Client: A proline on an exposed loop stands out at this site. The target is a Bacillales RNA pyrophosphohydrolase, and the binder is an 87-residue minibinder.

Target sequence: MTQNGIVLVVSVSIIHEDKLLMIKENKATVRNTWNFPSGRIEYHEDILEAARREAKEETGYDVKLTATTGIYNFMSSTNHQVILFHFIGEIIGGSLQLDKAEIIDSKWIAPADLLIPDLLELRDKEVIQRITQNLISQKKYSLSLFNSSLENMV

Starting binder: MDAADERELERELRRVLARHGLPDVSAADLRRLARSLARARHRHGRAAGPLSPREADYVVRLVRLFSEAGVPLTEEYLERAMDPLIQ

This is the structural model for those sequences.
Amino acid sequence: MTQNGIVLVVSVSIIHEDKLLMIKENKATVRNTWNFPSGRIEYHEDILEAARREAKEETGYDVKLTATTGIYNFMSSTNHQVILFHFIGEIIGGSLQLDKAEIIDSKWIAPADLLIPDLLELRDKEVIQRITQNLISQKKYSLSLFNSSLENMV
Amino acid sequence: MDAADERELERELRRVLARHGLPDVSAADLRRLARSLARARHRHGRAAGPLSPREADYVVRLVRLFSEAGVPLTEEYLERAMDPLIQ
């Protein structure tokens, strides 16, 4: 569901041994592009729970979220305005199991390699590169910024 | 590899980078850029010559992204970075 063409998205940089997990998408577009594990926040879903769910669904990993690099507002390659909440996660369980309906490959990559132009075909590359710059420079913030869903309160 | 060609690439790289708002790239980094580009051209059978518009654009993007992230222009990274450009 969109809000007048605005889509709310979470993404997770899963970090292990100083590398980031990237996944290669095979979606309705014929372009096979690399992205962080990501997806839409579902109706009634807490933002942090959405991030954990998308990481699990797309990679098979259970993650502990440790920080956010912030919020990114951009026009996607699919002509939607995206408000993206990006998180950093550590693996705490599970094993790599790609959602084969939409994910055809994965790769652990050093963050600086994401900045090499045209090394990988990136989905919405400027956003991924900005997130990567923030990861490298340690521009990150506490998750206490996010309050739990408030709909359970009268 | 021709040292004169590398020095000319270094001069061209300095001019292009300065023109795009990156005048403070060190002489050492410029030499590494020029050397890595020349090595990549050689590995792929390309002739020596002036910096092409495609090469200039690529190097500007690379240097800007690394500079903004605080990532050094090491020989290791540049050797990996130049092959996609020349192929």

How do they meet?

Consultant: That proline is the target's Pro117, in a loop running from Ile116 to Leu119 with helices on either side. The binder faces it with helices 3 and 4. All structures and outcomes here are computed, and none is an experimental measurement.

Client: What happens with methionine in place of the binder's Ala81?

Consultant: The modelled interface deteriorates sharply. Ala81, on helix 4, rests against the target's Ile116, and with methionine no reliable binding arrangement emerges. There is probably too little room for a long side chain.

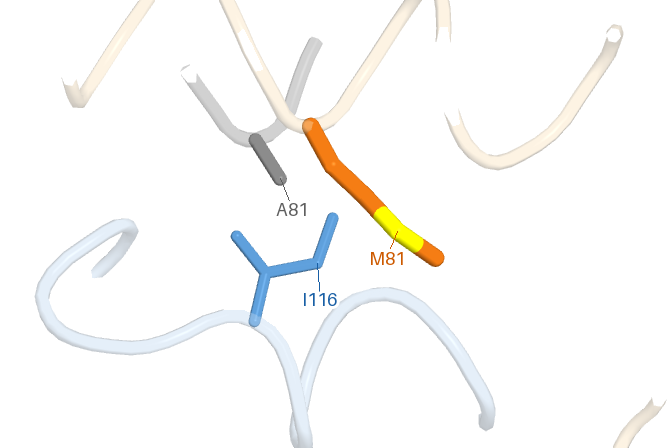
Methionine in place of Ala81 near the target's Ile116, with the old side chain gray, the new one orange and target residues blue. Each close-up shows one of several predicted models, with close polar atoms joined by dashes; the description keeps to bonds found in a majority of the models.

Client: And glutamate in place of Arg61, on helix 3?

Consultant: That is expected to enhance affinity. Arginine forms a salt bridge with the target's Asp118 but sits near its positively charged Lys125. Glutamate pairs with Lys125 instead and still touches Pro117, so relief of repulsion may explain the gain. This becomes the parent sequence, on which the next mutation is made.

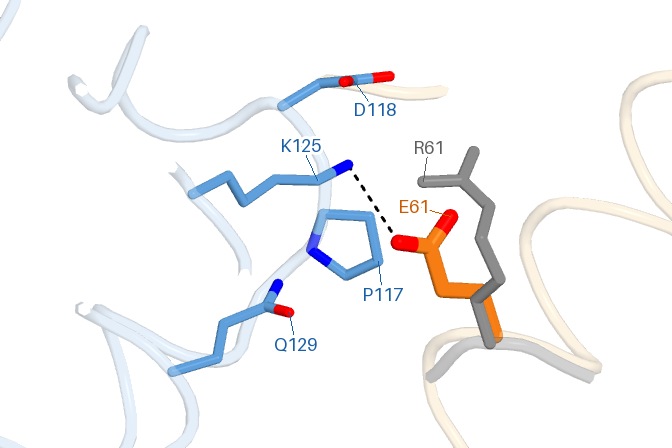
Glutamate in place of Arg61, with the target's Pro117, Asp118, Lys125 and Gln129.

Client: How about leucine in place of Val71?

Consultant: It is computed to be favorable and is kept. Both side chains reach the target's Ala112 and Ile136 from a binder loop, but leucine may fill this nonpolar patch better. The backbone of the binder's Leu65 also gains a hydrogen bond to the target's Gln133.

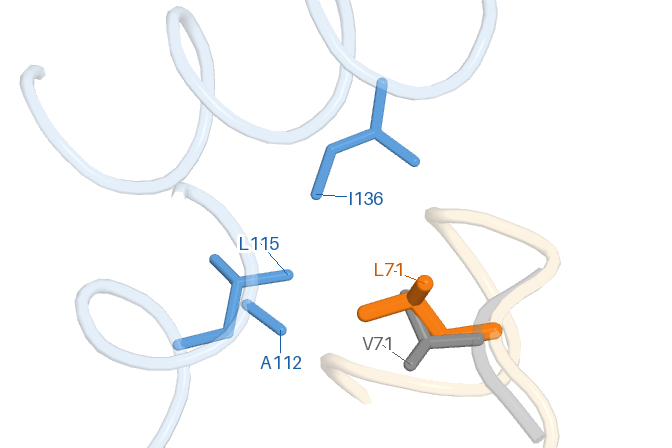
Leucine in place of Val71, with the target's Ala112, Leu115 and Ile136.

Client: What does asparagine in place of Glu68 do?

Consultant: Predicted affinity is essentially unchanged, so the parent sequence stays. Glu68, on helix 3, hydrogen-bonds to the target's Gln133, which the shorter asparagine only grazes. The Leu65 backbone bond disappears too, suggesting that neither bond contributes much.

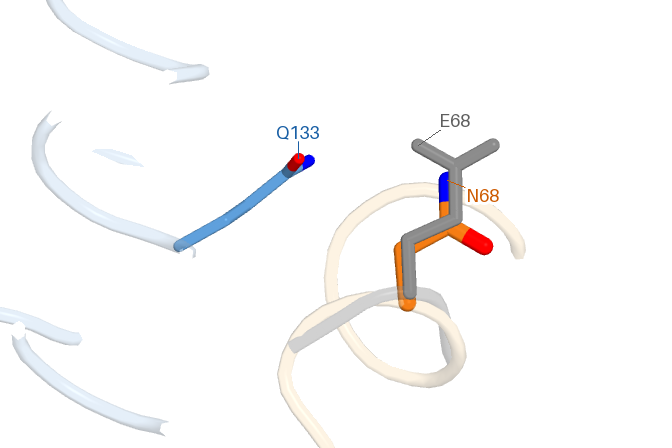
Asparagine in place of Glu68, with the target's Gln133.

Client: Suppose helix 3 has valine in place of Leu62?

Consultant: That is expected to reduce affinity, and leucine stays. Both touch the target's Pro117, so the contacts alone do not explain it. Valine's shorter reach and lower helix preference are possible causes.

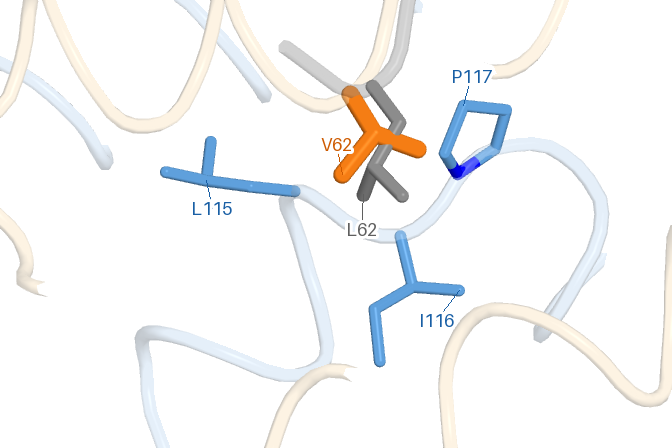
Valine in place of Leu62, with the target's Leu115, Ile116 and Pro117.

Client: On the same helix, what about asparagine in place of Leu65?

Consultant: The modelled interface improves, and the parent sequence takes the mutation. Leucine lies against the target's Leu115 and Gln129, whereas asparagine hydrogen-bonds to the Leu115 backbone, plausibly satisfying a polar group that leucine cannot. Position 65 loses its backbone bond to Gln133, and the binder's Glu68 trades Gln133 for a salt bridge with the target's Arg130.

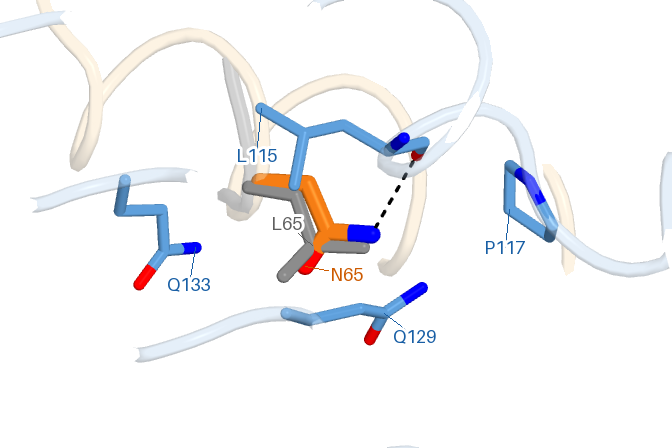
Asparagine in place of Leu65, with the target's Leu115, Pro117, Gln129 and Gln133.

Client: And glycine in place of Asp24?

Consultant: It is computed to be about neutral and is not adopted. Neither residue makes lasting contact with the target from this binder loop.

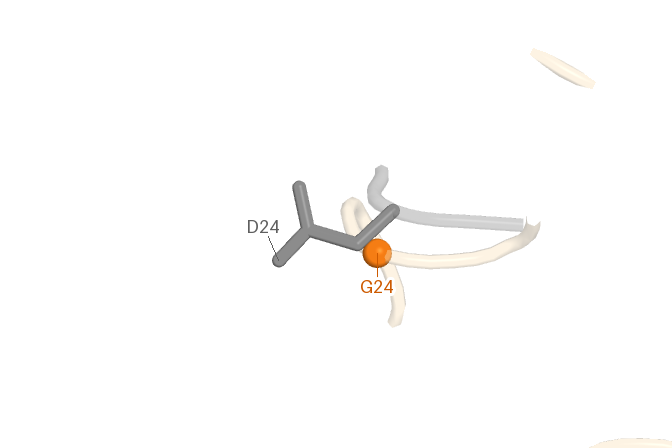
Glycine in place of Asp24, with no target residue near enough to draw.

Client: This round combines serine in place of Glu68, lysine in place of Arg80 and tyrosine in place of Pro84. How does it fare?

Consultant: Together they are expected to enhance affinity, and all three carry forward. Ser68 gives up the target's Arg130 and rests on Gln133. On helix 4, Lys80 preserves arginine's salt bridge to the target's Asp113 while also lying along Ile116 and Leu119. Pro84 touches the target's Asp118 and Leu119, whereas tyrosine contacts Asp118 and hydrogen-bonds to its backbone. This round cannot apportion the credit.

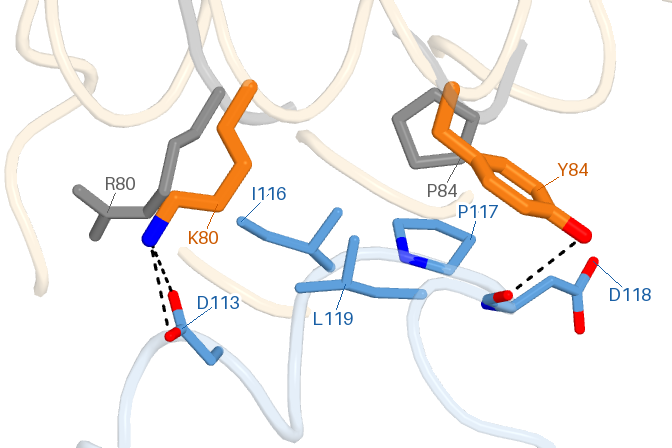
Tyrosine in place of Pro84 and lysine in place of Arg80, with the target's Asp113, Ile116, Pro117, Asp118 and Leu119.

Client: What if glutamate returns in place of Ser68?

Consultant: The modelled interface holds about level, so serine remains. Glutamate touches the target's Gln133 and restores the Arg130 salt bridge, while the backbone of the binder's Asn65 bonds to Gln133. Serine is therefore unlikely to account for the previous gain.

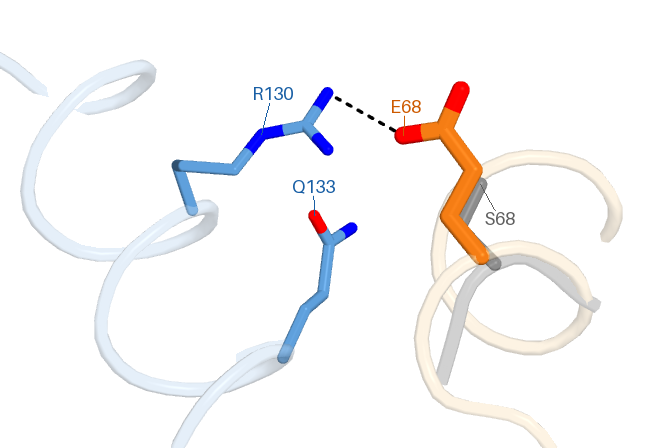
Glutamate in place of Ser68, with the target's Arg130 and Gln133.

Client: How about tryptophan in place of Asn65, leucine in place of Phe66 and tyrosine in place of Ser68?

Consultant: The set is computed to be highly unfavorable and is dropped. In the parent sequence, Asn65 bonds to the target's Leu115 backbone, Phe66 covers Leu115 and Ile116, and Ser68 meets Gln133. The variant has no trustworthy docked structure. Crowding or lost contacts could be responsible, but no single mutation can be blamed.

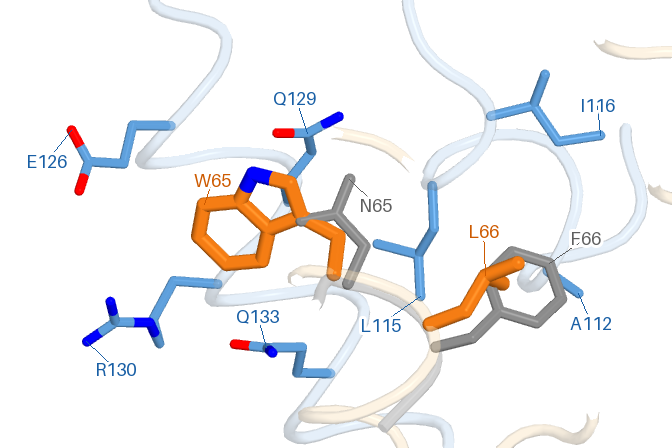
Tryptophan in place of Asn65 and leucine in place of Phe66, with target residues including Leu115, Ile116, Gln129 and Gln133.

Client: What comes of leucine in place of Tyr58?

Consultant: It is expected to reduce affinity greatly, so tyrosine stays. From helix 3, Tyr58 lies against the target's Pro117 and hydrogen-bonds to its backbone. Leucine has neither ring nor hydroxyl, and merely brushes Pro117 and Asp118.

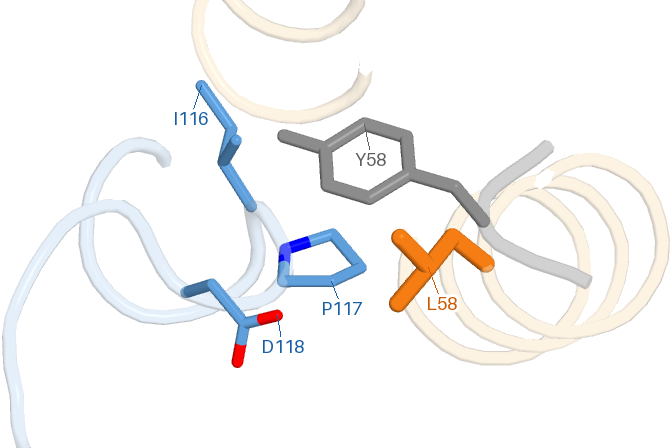
Leucine in place of Tyr58, with the target's Ile116, Pro117 and Asp118.

Client: And glutamate in place of Ala69, also on helix 3?

Consultant: The modelled interface deteriorates badly, and alanine is retained. Alanine nestles against the target's Gln133 and Ile136. Glutamate gains a salt bridge to the target's Lys139 but loses Ile136. Although new hydrogen bonds reach Gln133, the binder's Leu62 leaves Ile116, its Leu71 leaves Ala112, and its Glu61 nears the like-charged Asp118. The larger, charged side chain seems to shift the whole fit.

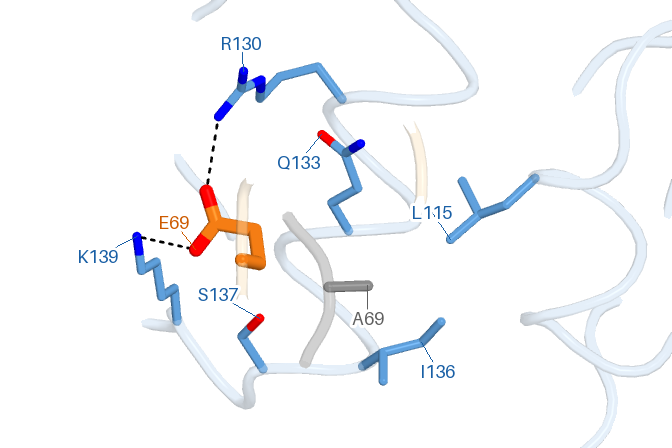
Glutamate in place of Ala69, with target residues including Gln133, Ile136 and Lys139.

Client: What about tyrosine in place of both Asn65 and Ala69, with valine in place of Tyr77?

Consultant: This is computed to be strongly unfavorable, leaving the parent sequence as it is. No dependable complex is predicted. Two large rings replace small residues facing the target's Leu115, Gln133 and Ile136, and helix 4 loses the ring that touches its Ala112. Any of these could contribute.

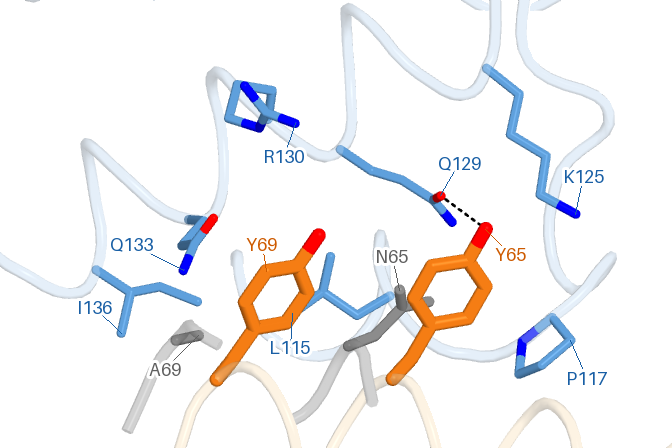
Tyrosine in place of Ala69 and of Asn65, with target residues including Leu115, Gln129, Gln133 and Ile136.

Client: How does methionine in place of Tyr58 fare?

Consultant: A large drop in affinity is expected, and tyrosine stays. Methionine does contact the target's Pro117 and Asp118, but lacks the backbone hydrogen bond, and the binder's Tyr84 loses its hold on Asp118. Taken with leucine, this suggests that nonpolar contact alone is insufficient here.

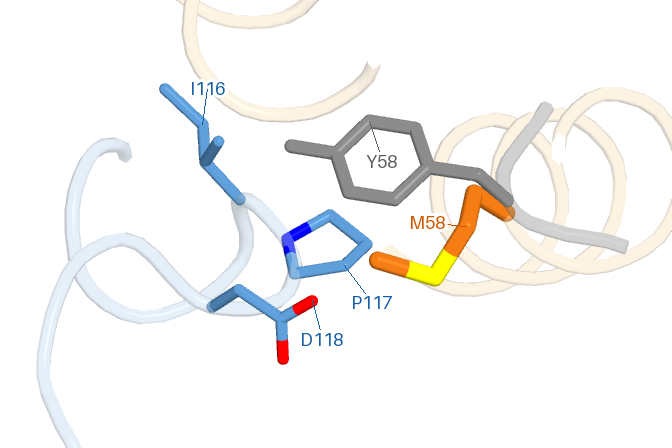
Methionine in place of Tyr58, with the target's Ile116, Pro117 and Asp118.

Client: Consider isoleucine in place of both Glu61 and Leu71, plus glutamate in place of Ala81.

Consultant: The combination is computed to be very unfavorable and is discarded, with no credible placement on the target. It removes the partner for the target's Lys125, reshapes the side chain meeting Ala112 and Ile136, and puts a charge near Ile116. Their separate effects are unknown.

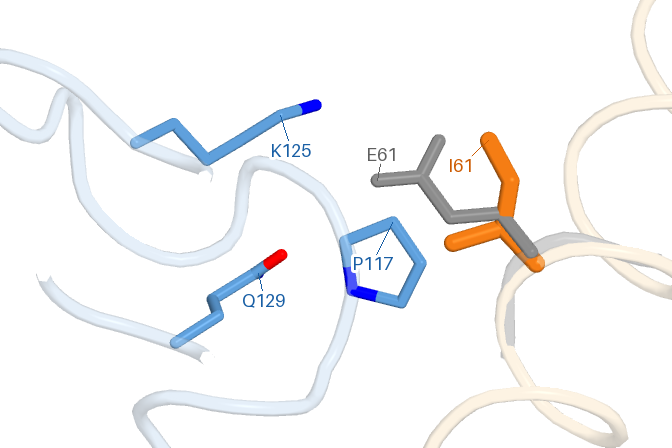
Isoleucine in place of Glu61, overlaid on the parent sequence's pose, with the target's Pro117, Lys125 and Gln129.

Client: And alanine in place of Tyr84?

Consultant: The modelled interface improves, and alanine is kept. Tyrosine's hydrogen bond and packing with the target's Asp118 give way to a simple contact with Leu119. The contacts do not readily explain the gain, though a small, helix-friendly residue may settle more easily here.

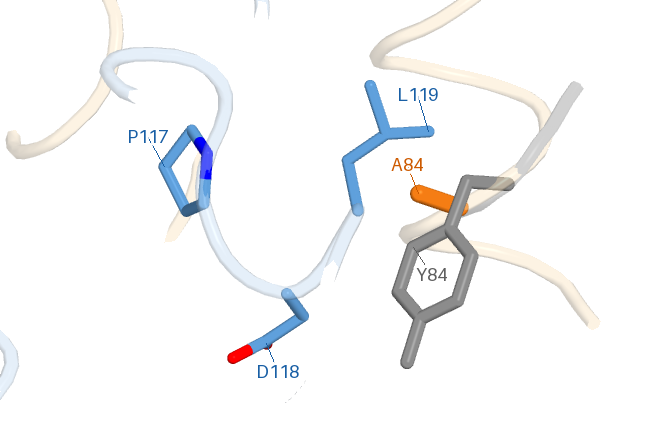
Alanine in place of Tyr84, with the target's Pro117, Asp118 and Leu119.

Client: Which design comes out best overall?

Consultant: That one, with a confidently predicted interface and a large computed advantage over the start. It carries Glu61, Asn65, Ser68, Leu71, Lys80 and Ala84.

Final binder: MDAADERELERELRRVLARHGLPDVSAADLRRLARSLARARHRHGRAAGPLSPREADYVVELVRNFSSAGLPLTEEYLEKAMDALIQ

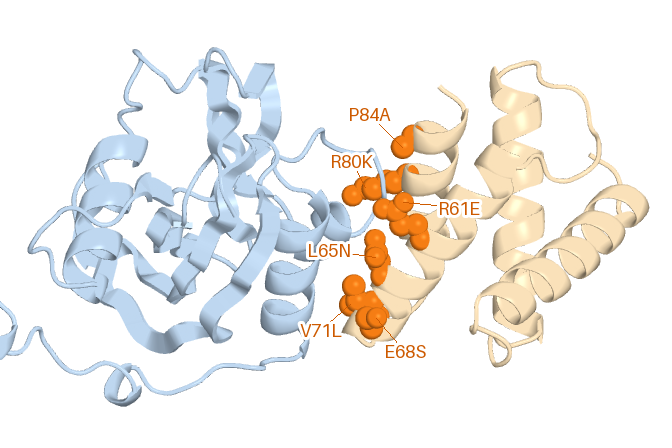
The final complex, with the target pale blue, the binder pale orange and side chains that differ from the start as orange spheres.

Client: So what does this target want from a binder?

Consultant: The predictions favor polar groups that reach its backbone amid close nonpolar packing. The binder's Tyr58 bonds to the target's Pro117, and its Asn65 to Leu115 and, in the final model, Gln129. Leucine is preferred over valine at binder position 62, against Ile116 and Pro117, and at 71, against Ala112 and Ile136. Phe66 and Tyr77 add aromatic packing, though neither is varied alone.

The models also favor glutamate at 61 for the target's Lys125, and retain a positive charge at 80 for its Asp113. Position 68 accepts several polar residues, while alanine suits 69, 81 and 84. They argue against replacing Tyr58 with a purely nonpolar residue, enlarging 69 or 81, or gaining a salt bridge at the expense of the surrounding fit.